Fitting a minibinder to a HIT domain protein

The surface this binder covers is mostly loop, with a short stretch of helix and a little strand alongside. It offers greasy side chains, exposed backbone groups and a few charges. It belongs to a eukaryotic HIT domain-containing protein, and the sequence shown may be just one domain.

Target sequence: MAGDPNEKTIFDKIVSGEMPSHKVYEDERVLAFKDVNPKAPTHILIIPKNKDGLSQLRLAQAPQHVELLGHLMCAIAKIAHEQNLGDYRIVINDGPGAGQSVYHLHAHLLAGRPLGWPPG

Starting binder, 72 residues: GLKPEEARRLIEEEAKKMSPNKRENLLVARDWLLKKSPSPEEALEKALRFAKGLRKVPGKNIWEYQLKFFSQ

The binder's helix 2 lies along the target's G17 to H22 loop and reaches its K34, V36 and P38. Helix 4 meets the target's helical I10, K13 and I14, along with M19, P20 and the stretch from F33 to N37. All structures and outcomes here are computed from models, not measured. Each trial makes replacements in the best binder so far, called the template, and is compared with it.

Trial 1. I62P, in helix 4, has a strongly negative predicted effect. The template's isoleucine rests against the target's V36, while the variant cannot be placed reliably on the target. Proline lacks the backbone NH that helices use for hydrogen bonding, so it probably disturbs the helix as well as shrinking a nonpolar contact.

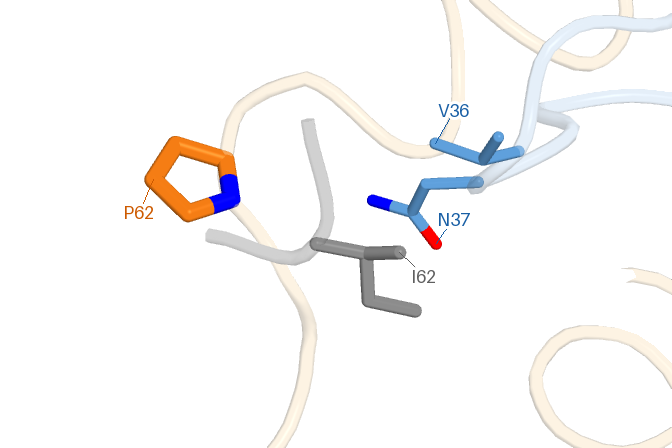
I62P laid onto the template's pose near target V36 and N37, with the old side chain gray, the new one orange and target residues blue. The close-ups each come from a single predicted structure, whose polar contacts are dashed; the text counts only contacts that most of the models share.

Trial 2. V28A and W32F go into helix 2, and the predicted effect is very negative. In the template, V28 sits against target P20, S21 and H22, while W32 covers E18, M19 and P20 and hydrogen bonds to the backbone of G17. No dependable pose emerges. Both new side chains are smaller, and phenylalanine lacks tryptophan's ring NH, so either could be responsible.

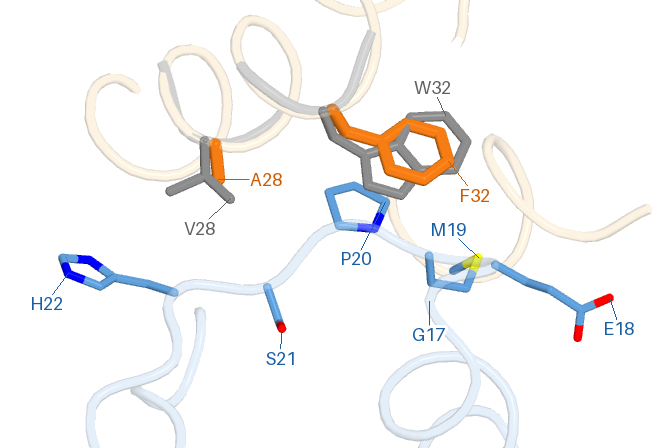
W32F and V28A laid onto the template's pose, with target G17 through H22.

Trial 3. For K36Y in helix 2 with G59H in helix 4, the predicted effect is negative. The binder's K36 only grazes target G17, whereas G59 makes a backbone hydrogen bond to target N37. The variant's placement is uncertain. Histidine may crowd a close backbone approach, though the tyrosine could also contribute.

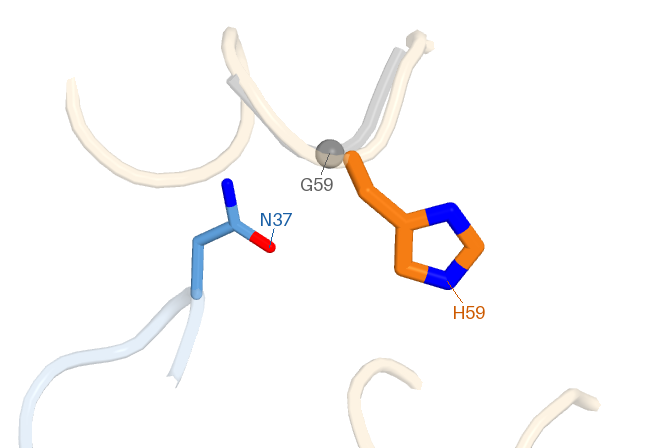
G59H laid onto the template's pose beside target N37.

Trial 4. K60A and L67Y, both in helix 4, have a strongly positive predicted effect. Position 60 still just brushes target N37, and tyrosine meets the same target residues as leucine: I10, K13 and M19. A broad ring may cover that patch better, or shedding lysine's charge may help. The unchanged contacts cannot separate these ideas. Both replacements enter the template.

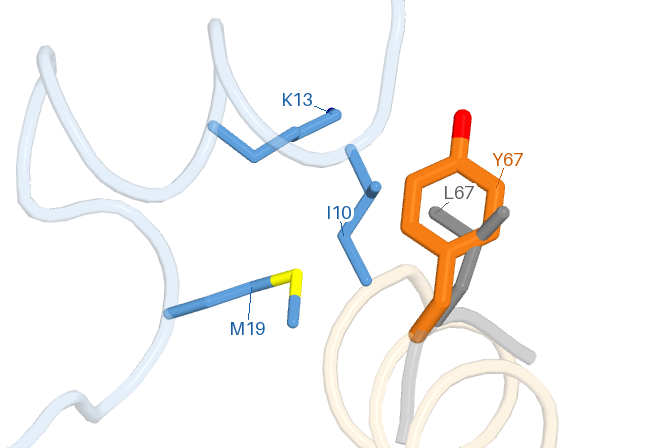
L67Y with target I10, K13 and M19.

Trial 5. With G59P in helix 4, the predicted effect is sharply negative. Glycine's backbone hydrogen bonds to target N37, and the proline variant finds no convincing pose. Proline's ring adds bulk, restricts the backbone and removes its NH, any of which could spoil that approach.

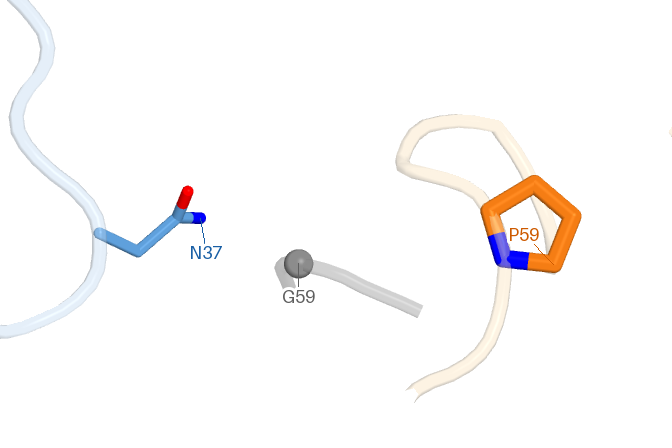
G59P laid onto the template's pose next to target N37.

Trial 6. Pairing V28A with K36G in helix 2 gives a large negative predicted effect. V28 had been nestled against target P20, S21 and H22, and the binder's K36 was at the edge of target G17. The variant has no trustworthy placement. Alanine may leave a gap, and glycine may loosen the helix.

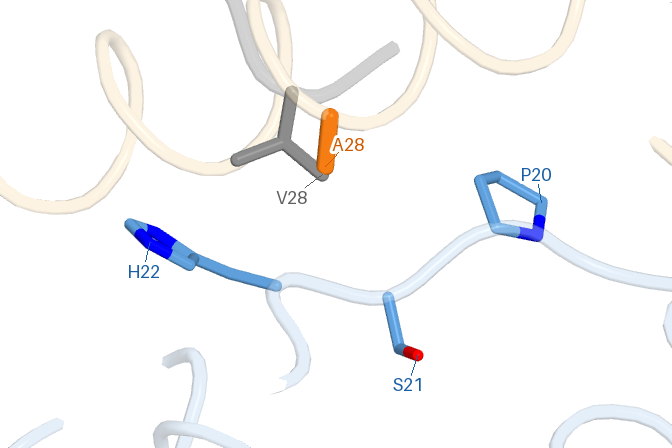
V28A with target P20, S21 and H22.

Trial 7. F70I and S71A change the end of helix 4, and the predicted effect is strongly negative. In this template F70 lies against target P20, and S71 only skims target K13. How the variant would sit is unclear. Aromatic rings stack well on proline, making the lost ring a plausible cause, although the serine changes too.

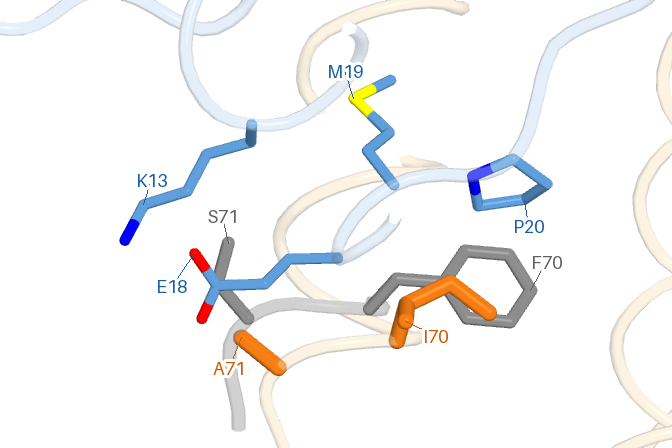
F70I and S71A with target K13, E18, M19 and P20.

Trial 8. Y67F, in helix 4, is about neutral in its predicted effect. Phenylalanine keeps tyrosine's contacts with target I10, K13 and M19. The two differ only by a hydroxyl, which therefore seems to add little here. The template keeps tyrosine.

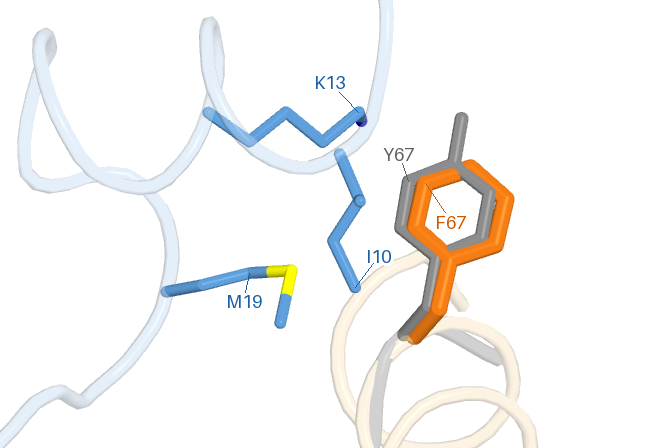
Y67F with target I10, K13 and M19.

Trial 9. The predicted effect of A60E, in helix 4, is positive. Glutamate, like alanine, has only marginal contact with target N37, so the contacts do not explain the gain. A longer-range attraction to the target's nearby K39 is possible and would fit the earlier gain when the binder's K60 was removed, but no salt bridge appears. E60 joins the template.

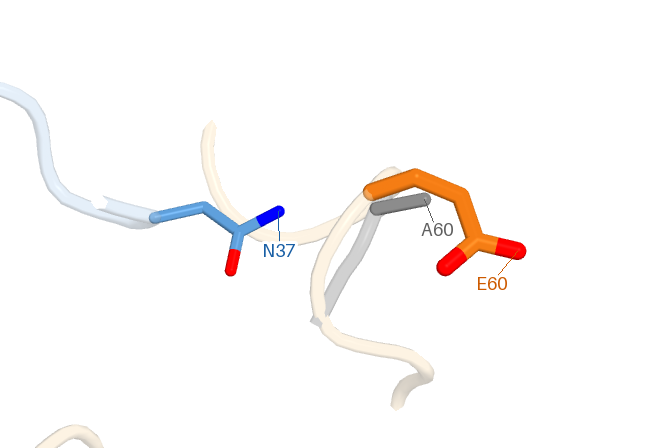
A60E beside target N37.

Trial 10. W32Y in helix 2 and F70E in helix 4 together have a very negative predicted effect. W32 now hydrogen bonds to the backbone of target G17 and M19 while covering E18 to P20, and F70 also leans on P20. The variant yields no reliable pose. Tyrosine cannot copy tryptophan's shape, and glutamate puts a charge by a nonpolar patch, so both are suspects.

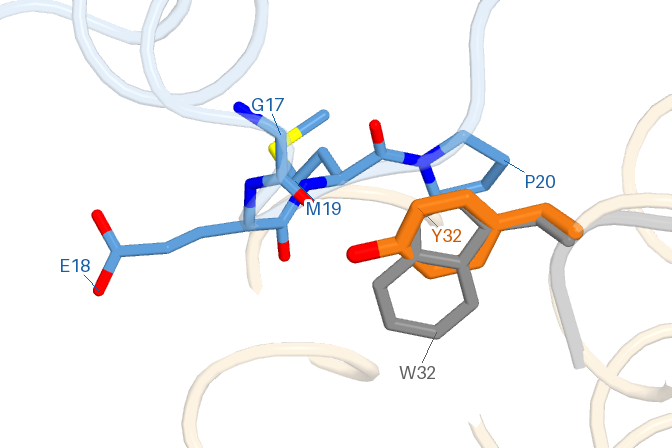
W32Y laid onto the template's pose, with target G17, E18, M19 and P20.

Trial 11. Helix 4 receives G59A and Y67G, and the predicted effect is heavily negative. The template relies on these positions for a backbone bond to target N37 and coverage of target I10, K13 and M19. The variant's position is unresolved. Deleting the ring could be enough, so this does not show whether position 59 tolerates a methyl group.

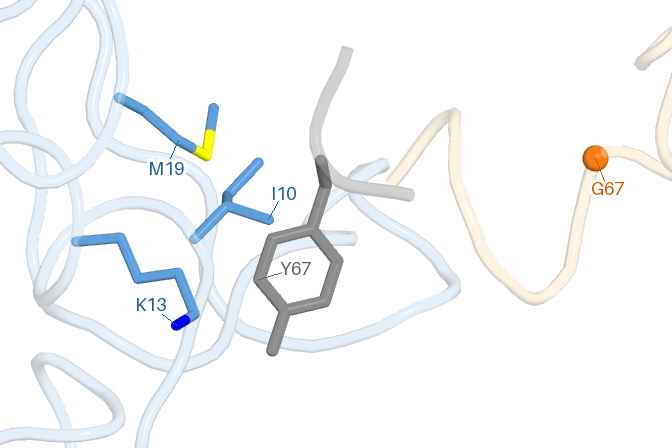
Y67G laid onto the template's pose, with target I10, K13 and M19.

Trial 12. Q66S, in helix 4, produces a large negative predicted effect. Glutamine lightly touches target M19, P20 and V36, while serine keeps only a faint contact with M19. Even light contacts may count when a side chain spans the gap between two target loops, and serine is probably too short for that. It also favors helices less.

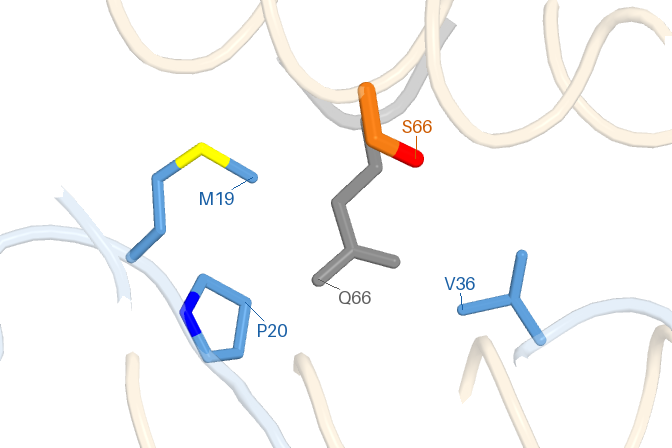
Q66S with target M19, P20 and V36.

Trial 13. For the helix 2 neighbors V28A and A29Y, the predicted effect is strongly negative. V28 contacts target P20, S21 and H22, and A29 just reaches P20. No credible pose is found, and tyrosine may be too bulky for the site. V28A has now appeared in three sharply worse variants, which suggests the valine matters, although it has not been tested alone.

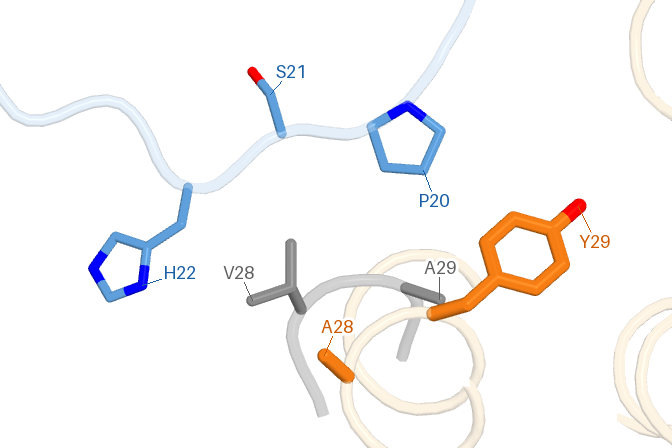
V28A and A29Y with target P20, S21 and H22.

Trial 14. E60L with S71P, both in helix 4, has a very negative predicted effect. Leucine grazes target N37 and K39, proline stays in light contact with target K13, and the binder's F70 gains a contact with target M19. These small shifts do not account for the drop. Losing the negative charge or distorting the helix's last turn might.

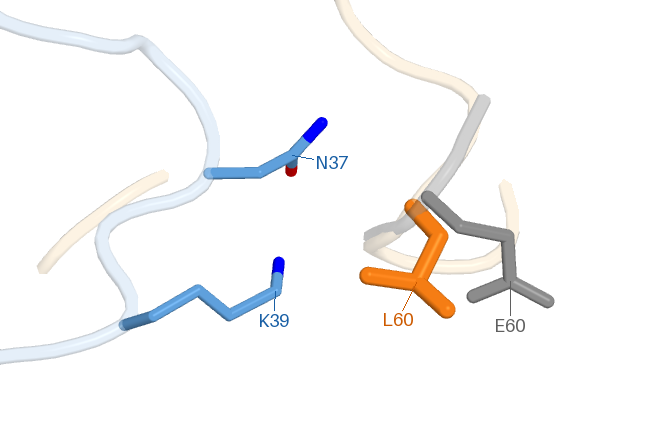
E60L with target N37 and K39.

Trial 15. N21M in helix 2 and Q66M in helix 4 have a positive predicted effect. The binder's N21 hydrogen bonded to the backbone of target V36 and touched P38. Methionine gives up that bond but lies along V36, N37 and P38. At position 66, glancing contacts become firm ones with target M19 and V36. Flexible nonpolar chains seem to suit this surface, though neither can be credited alone. Both are carried forward.

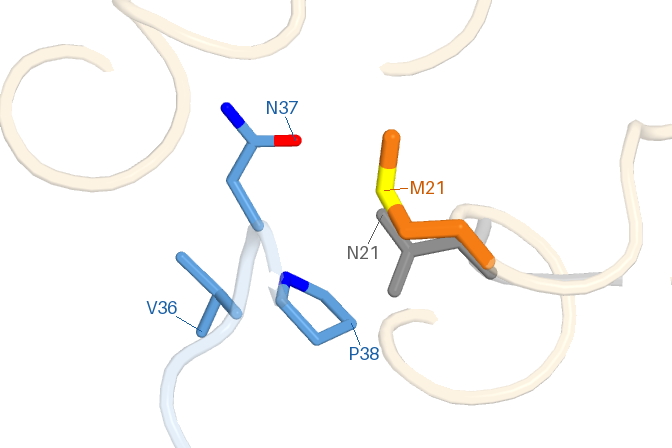
N21M with target V36, N37 and P38.

Trial 16. E24D, in helix 2, leaves the prediction essentially unchanged. Glutamate hydrogen bonds to target H22 and forms a salt bridge with target K34, while the shorter aspartate holds no lasting contact. Those bonds apparently add little, perhaps because water competes for them. The template retains E24.

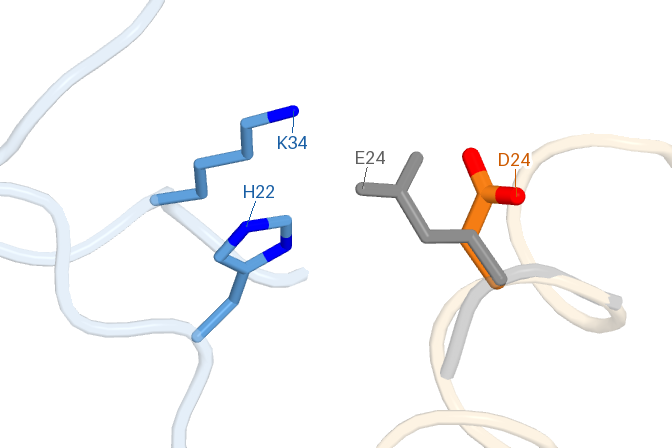
E24D with target H22 and K34.

Trial 17. When E24G and K36F are combined in helix 2, the predicted effect is strongly negative. Glycine loses the bonds to target H22 and K34, and phenylalanine loses lysine's slight touch on target G17. Aspartate shed the same bonds harmlessly, so likelier causes are a floppier helix, the missing negative charge or the change at binder position 36.

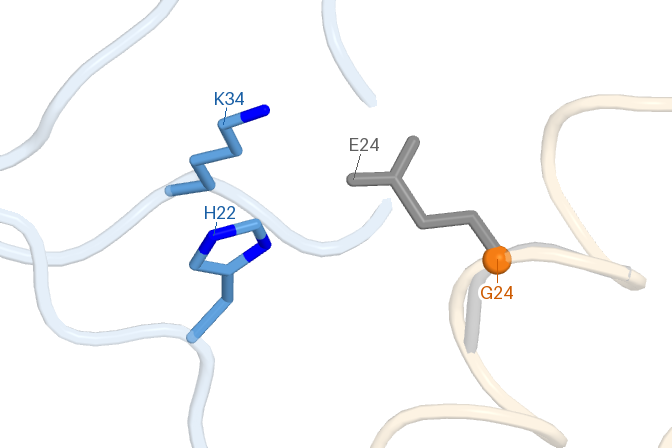
E24G with target H22 and K34.

Trial 18. Y67A and F70D, in helix 4, carry a large negative predicted effect. Tyrosine covers target T9, I10 and K13 in this template, and alanine reaches only I10. Aspartate gives up the contact with target P20 and merely skirts K13, E18 and M19. The binder's W63 picks up target F11, but that seems poor compensation for two lost rings.

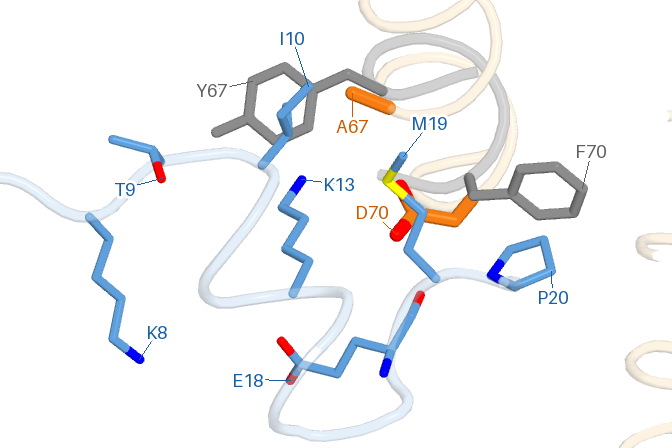
Y67A and F70D with target K8, T9, I10, K13, E18, M19 and P20.

Trial 19. The predicted effect of N25D in helix 2 with Y67F in helix 4 is negative. Phenylalanine preserves the contacts with target T9, I10 and K13. Aspartate still touches target V36 but loses the hydrogen bond to its backbone. Y67F was neutral on an earlier template, so N25D is the likelier cause: asparagine can donate a hydrogen bond to a backbone carbonyl, and charged aspartate cannot.

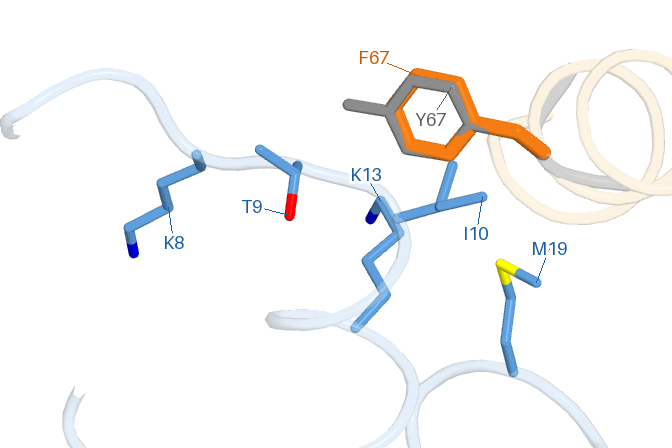
Y67F with target K8, T9, I10, K13 and M19.

The best design is the template from trial 15, which carries N21M, K60E, Q66M and L67Y. It is predicted to be far better than the starting binder, with a confidently modelled interface.

Final binder: GLKPEEARRLIEEEAKKMSPMKRENLLVARDWLLKKSPSPEEALEKALRFAKGLRKVPGENIWEYMYKFFSQ

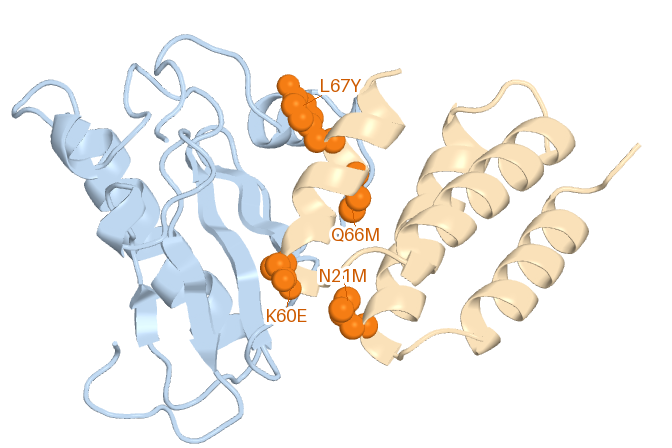
The whole final complex, with the target pale blue, the binder pale orange and side chains that differ from the start as orange spheres.

The predictions favor broad nonpolar coverage of this target, anchored by bonds to its backbone. On binder helix 2, V28, A29 and W32 cover the loop around target P20, with W32 also bonding to the backbone of G17 and M19. Binder M21 lies along target V36 to P38, and N25 appears to be wanted as a hydrogen bond donor. Position 24 accepts either acidic residue.

On helix 4, the predictions favor glycine at 59, isoleucine at 62, a long side chain such as methionine at 66, and aromatic rings at 67 and 70. Glutamate is preferred to alanine at 60. Binder W63, never replaced, contacts target I10, I14, F33, D35, V36 and L45 and hydrogen bonds to D35, so its importance is inferred from the structure alone.

The models argue most directly against proline at binder positions 59 and 62 and serine at 66. From paired replacements, they also caution against shrinking V28, W32, Y67 or F70, putting an acid at 25 or 70, and introducing glycine within the contact helices.